Researcher: What surface does the binder cover on this hemerythrin-like domain-containing protein from Actinomycetes?

Target: MAQSKEEDDVLVLTAEGVAHIMTGSAAGESGNLSVGEVLERDHHRIDGYFETFAQSLSGEGPIDAEAFSTGAAGLRHHIYVEEVLHFPAMKAGGLMGPVFVMLREHGELWDRMDEIAAKLDAGASADEIAAVWKALEDGLEAHNDKEEKILYPAGDDLLTDDLGEEILETLANPDIPEGWTCEMSGRS

Starting binder: MTREEREAFIADLLAAIPETWDRLVRVIRSSDANSEESKKEIGQLIDDLIFLIHVLAFEIRRLARQ

The two are predicted to dock like this:
Amino acid sequence: MAQSKEEDDVLVLTAEGVAHIMTGSAAGESGNLSVGEVLERDHHRIDGYFETFAQSLSGEGPIDAEAFSTGAAGLRHHIYVEEVLHFPAMKAGGLMGPVFVMLREHGELWDRMDEIAAKLDAGASADEIAAVWKALEDGLEAHNDKEEKILYPAGDDLLTDDLGEEILETLANPDIPEGWTCEMSGRS
Amino acid sequence: MTREEREAFIADLLAAIPETWDRLVRVIRSSDANSEESKKEIGQLIDDLIFLIHVLAFEIRRLARQ
Repeated sequence: MAQSKEEDDVLVLTAEGVAHIMTGSAAGESGNLSVGEVLERDHHRIDGYFETFAQSLSGEGPIDAEAFSTGAAGLRHHIYVEEVLHFPAMKAGGLMGPVFVMLREHGELWDRMDEIAAKLDAGASADEIAAVWKALEDGLEAHNDKEEKILYPAGDDLLTDDLGEEILETLANPDIPEGWTCEMSGRS
Repeated sequence: MTREEREAFIADLLAAIPETWDRLVRVIRSSDANSEESKKEIGQLIDDLIFLIHVLAFEIRRLARQ
């Protein structure tokens, strides 16, 4: 399968690419994507790395720990943006129940990522990782489905232009404050 | 979201609620309802219903103001 920097550009959002999408300046090309649609595209980017990792678990070759690390870093950053910027607006706008469900699921995903990372650091085999990976994979699919189909469409109208721009700038800039963990980590 | 898009979204939420409820009832009434697998499924279905019902109520309020 061809990997290219242009294909990587499709899989990785940049500040320039995000700004172009948000302005909708090119008719018929990228369109005018909402914050929710950009967040969904970030899910697909992260899923790509996790697919590579999953393939390495089922093959006879070495486990692709870098694919996992890259996907996990992406997912942790995505969670950070949501919990610090997106979800507060969703709660303030009247979606507190759905946000609570998402926060609980973030904690479960975070804990499974920590578990897999620890197993990889310890040199665990694919068989030793398989059950935790299945829990993460199934949980993430169900989690993303609820966001993409329900929370993101409902929530886009709750974002001011300024907050939407901040969410997208932060999403494009993959730094997390040192020591930050998601709100409900360590409970599952 | 346009009014037409919101109406279609509300229709989708309305369709999903009874399906999810029927699944929950079936698991609760099953002979193995107290198994660990059934308890986990019940919790997940309750979470799904919380999600659907709250967003439905939210979207109906938004539609009424459009």

Modeller: A mostly helical patch, where target L95, P98, V101, M102, I150, L151, A154 and L158 offer nonpolar surface beside charged R104, K146 and D157. All structures and outcomes here are predictions, not measurements. Each step alters the template, the best binder so far.

Researcher: What do binder substitutions D47S, F58Q and R62L in helix 2 do? D47 and R62 pair with target R104 and D157; F58 rests against target L95, A154 and L158.

Modeller: Predicted binding is reduced, and no reliable pose emerges. Removing two salt bridges and a hydrophobic ring could each contribute.

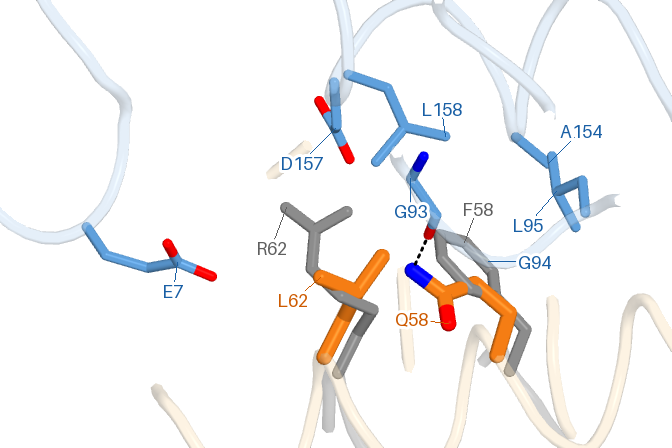
F58Q and R62L near target L95, A154, D157 and L158, with old side chains gray, new ones orange and target residues blue. Only one of the repeated predictions is pictured each time, with dashes for its possible hydrogen bonds; only those that persist from model to model count as bonds in the text.

Researcher: And L13V, F58H and E59P? L13, in helix 1, contacts target I150, while E59 grazes target A154.

Modeller: The variant is predicted to bind far worse, with its placement uncertain. Proline may disrupt helix 2, while valine and histidine offer less hydrophobic packing.

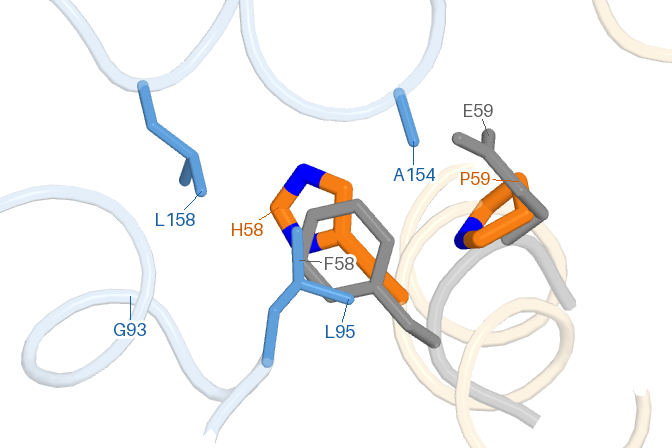
F58H and E59P, overlaid on the template's pose, near target L95, A154 and L158.

Researcher: R6 forms a salt bridge with target D157, and H54 lies against target P98. What about R6N with H54M?

Modeller: The pair is predicted to be harmless. M54 keeps the P98 contact and N6 has no steady partner, so that bridge looks dispensable.

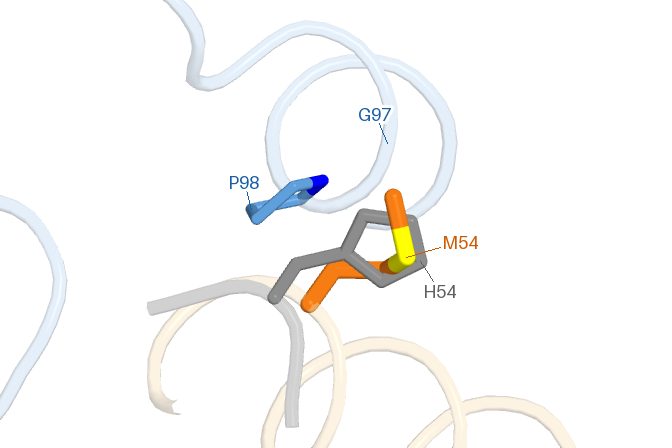
H54M beside target G97 and P98.

Researcher: I50V with E59N? I50 only brushes target G97 and V101.

Modeller: Together they are predicted to be harmful. V50 still skims V101, and N59 skims target A154. Such faint contacts leave the result unexplained.

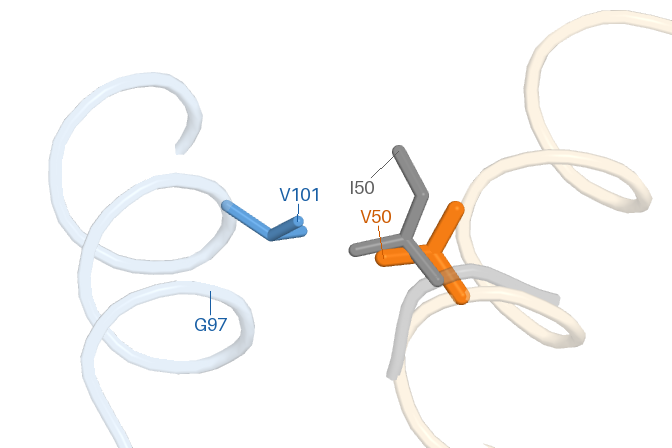
I50V beside target G97 and V101.

Researcher: F51 sits among target P98, V101, M102, K146, I150 and L151. How does F51W fare with E59I?

Modeller: It is much less likely to bind, by the model, and has no dependable pose. Tryptophan may overfill the pocket, though E59I could share the blame.

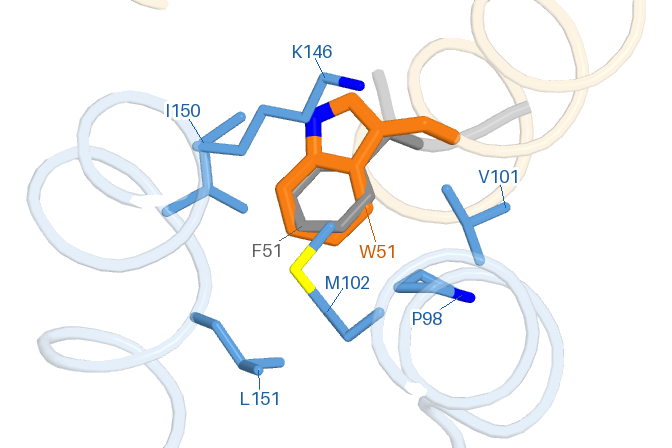
F51W among target P98, V101, M102, K146, I150 and L151.

Researcher: F9I with E59D? F9 reaches from helix 1 to target I150 and A154.

Modeller: Predicted binding falls, and the pose is unresolved. Isoleucine may lack the ring's reach, and aspartate generally suits helices less than glutamate.

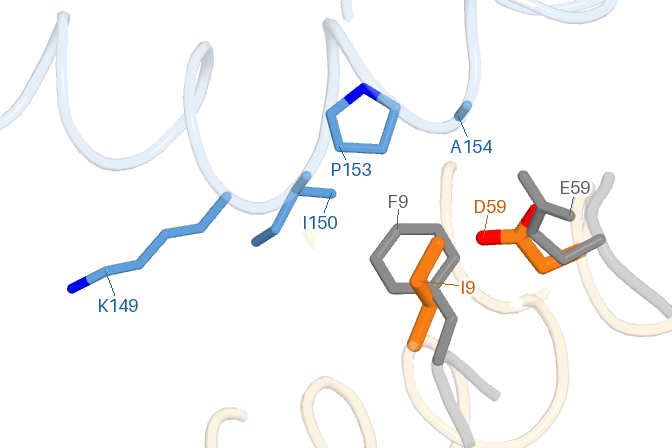
F9I and E59D near target I150, P153 and A154.

Researcher: What of A16R in helix 1 and S30A in a loop? Neither alanine nor serine steadily touches the target there.

Modeller: Predicted binding is improved, and this becomes the template. R16 forms a salt bridge with target D145 and lies along target K149 despite their like charges. A30 makes no steady contact, so arginine is the likelier contributor, though it is not isolated.

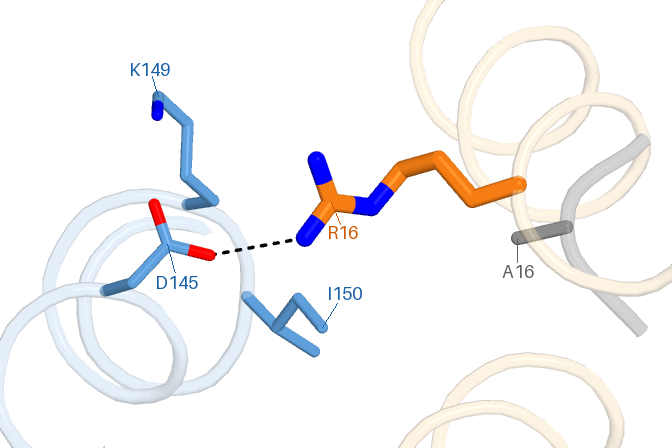
A16R near target D145, K149 and I150.

Researcher: Then F9Y, R16Q and K40S? F9 now also meets target P153, R16 holds its bridge, and K40 grazes target A135.

Modeller: Predicted binding is sharply reduced. Y9 hydrogen-bonds to the backbone of target I150 and packs against that residue, but loses P153 and A154. Q16 merely brushes I150, and S40 has no steady partner. The hydrogen bond apparently cannot repay the lost packing and bridge.

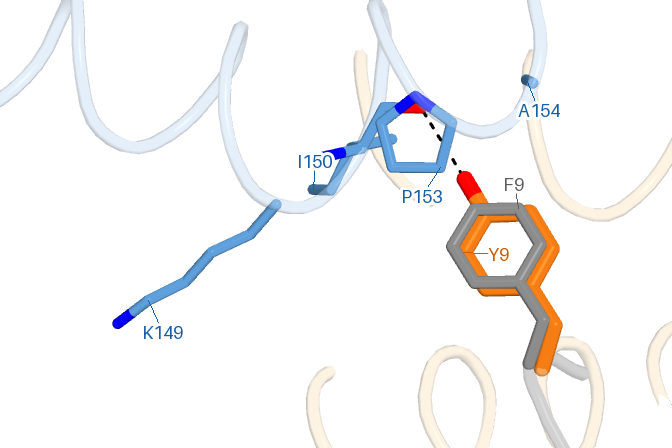
F9Y near target I150, P153 and A154.

Researcher: K40I with F58V? In this template, F58 touches target G94, L95 and L158.

Modeller: Predicted binding is about unchanged, so the template stays. I40 makes no steady contact, while V58 keeps G94 and L95. Binder I50 and H54 gain target G97, perhaps offsetting losses such as R16's bridge.

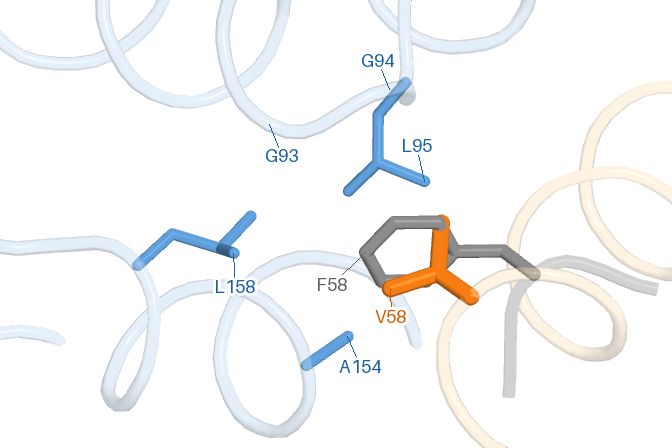
F58V near target G94, L95 and L158.

Researcher: M1Q with E59N? The backbone of M1 hydrogen-bonds to target D157, and E59 still grazes target A154.

Modeller: The pair is predicted to be very harmful, with no convincing pose. Glutamine could make the same backbone bond, so the contacts explain little. E59N has now featured in two setbacks, but never alone.

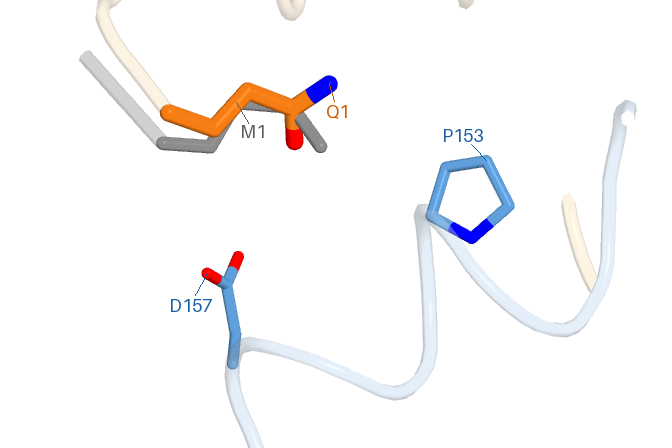
M1Q near target P153 and D157.

Researcher: D47T, D48Q and F58V? The aspartates pair with target R104 and K146, and F58 covers target L95 and its neighbours.

Modeller: This is predicted to bind much worse. T47 keeps target V101, V58 keeps L95, and Q48 just brushes target D145. Both aspartate bridges vanish, as do those of binder R16 and R62. Since F58V was tolerated earlier, losing the acids is the likelier cause.

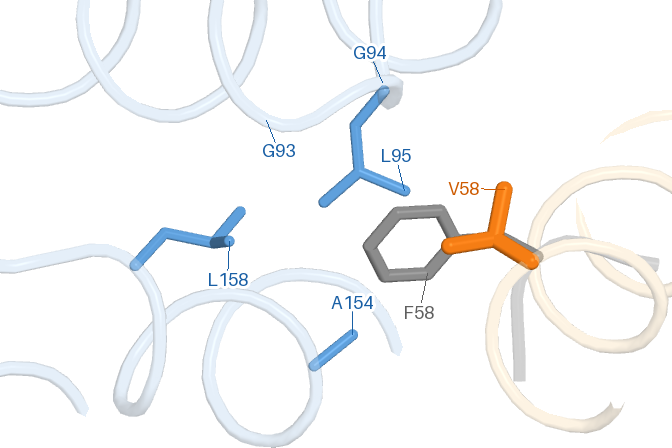
F58V near target G94, L95, A154 and L158.

Researcher: What about H54G alone, replacing the ring against target P98?

Modeller: It is far more likely to bind, by the model, and becomes the template. G54 hardly touches target L95 and P98, while binder K40 gains a bridge to target E108 and R6 loses its bridge. Glycine usually destabilizes helices, but as methionine made little difference, removing bulk may let helix 2 seat better.

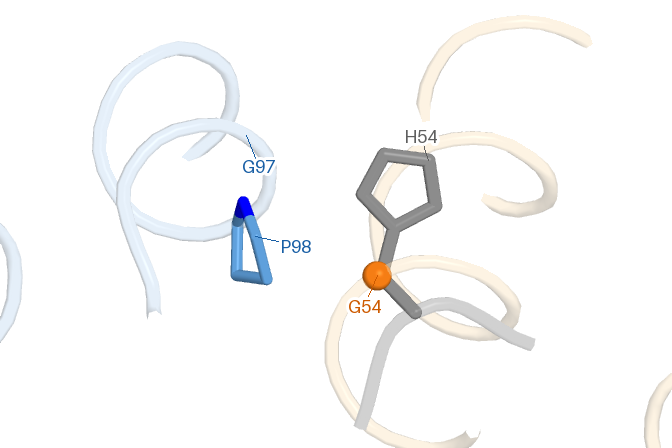
H54G beside target G97 and P98.

Researcher: L13F, F51M and F58D? L13 contacts target I150, F51 fills its pocket, and F58 meets target G94, L95, A154 and L158.

Modeller: Predicted binding drops steeply. F13 keeps I150, but binder F9 loses it. M51 no longer reaches target L151, and D58 puts a charge against L95. Any of these could weaken the hydrophobic interface.

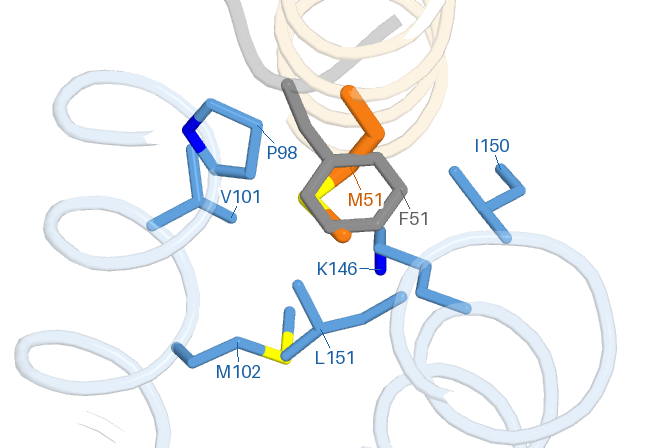
F51M among target P98, V101, M102, K146, I150 and L151.

Researcher: D12Y, S38G and F58L? D12 in helix 1 and S38 in helix 2 lack steady target contacts, while F58 has those same four.

Modeller: The trio is predicted to be helpful and is carried forward. Y12 settles against target I150, L58 retains L95, and G38 has no steady partner. Extra cover for I150 plausibly helps, though no substitution is isolated. Binder R62 trades its bridge for a hydrogen bond to the backbone of target A154.

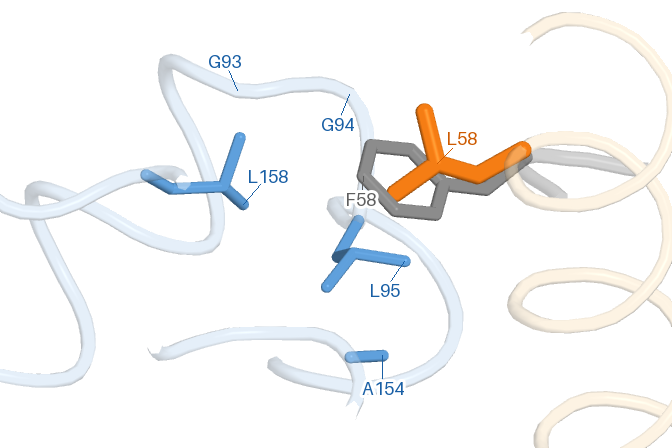
F58L near target G94, L95, A154 and L158.

Researcher: E36P, E59S and R62K? E36 has no steady target contact, E59 skims target A154, and R62 makes that hydrogen bond.

Modeller: Predicted binding barely moves, and the template stands. P36 and S59 lack steady partners, and K62 only brushes target L158. Binder M1 and R6 regain target D157, which may compensate.

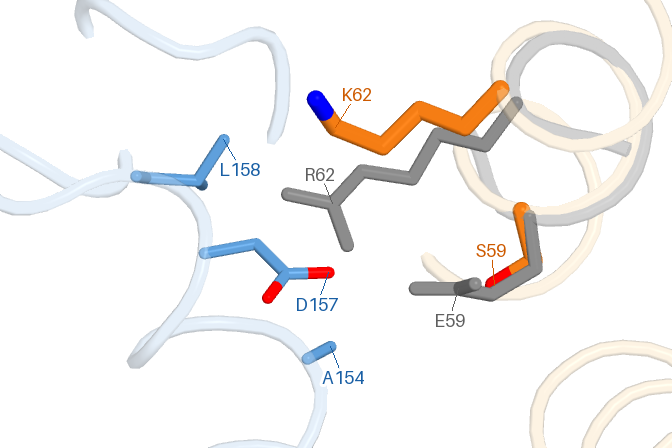
R62K and E59S near target A154, D157 and L158.

Researcher: F9W with D47E? F9 lies on target I150 and A154; D47 touches target V101 and pairs with R104.

Modeller: The variant is predicted to bind worse. E47 keeps both contacts but nears the like-charged target E105. W9 retains only I150, which binder Y12 loses. Crowding and repulsion are both plausible.

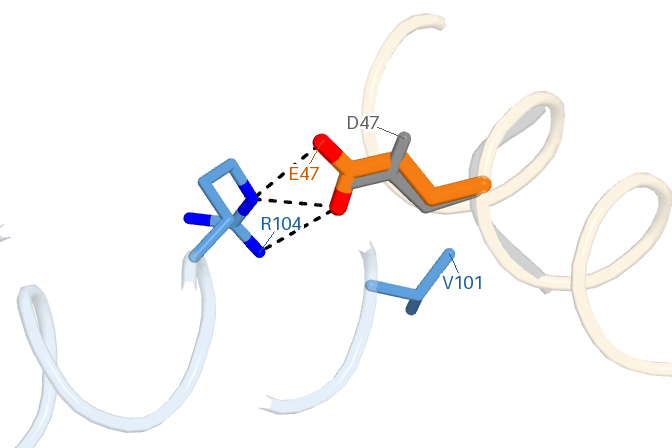
D47E beside target V101 and R104.

Researcher: Which design comes out best?

Modeller: The one carrying D12Y, A16R, S30A, S38G, H54G and F58L. It has a confidently modelled interface and is predicted to bind far better than the start.

Final binder: MTREEREAFIAYLLARIPETWDRLVRVIRASDANSEEGKKEIGQLIDDLIFLIGVLALEIRRLARQ

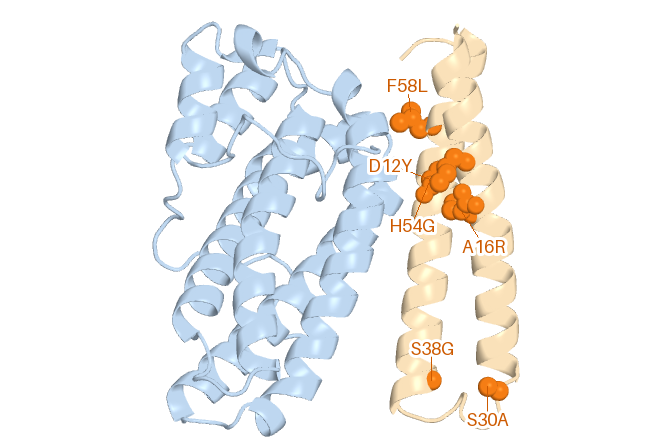
The final complex, with the target pale blue, the binder pale orange and side chains that differ from the start as orange spheres.

Researcher: So what does this target want?

Modeller: The predictions favor a hydrophobic centre: binder F51 in the pocket between target P98 and I150, flanked by I50 and V55, with F9, Y12 and L13 around target I150. They favor glycine at binder position 54, the only substitution tested alone, and a nonpolar side chain such as leucine at 58, against target L95. At the rim, binder D47, D48 and K40 complement target R104, K146 and E108, whereas bridges to target D157 appear optional.

Designs fare worse in the predictions when they replace binder F9 or F51, make position 58 polar, neutralize both aspartates or put proline at 59. Those substitutions all came with others, so each warning is an inference.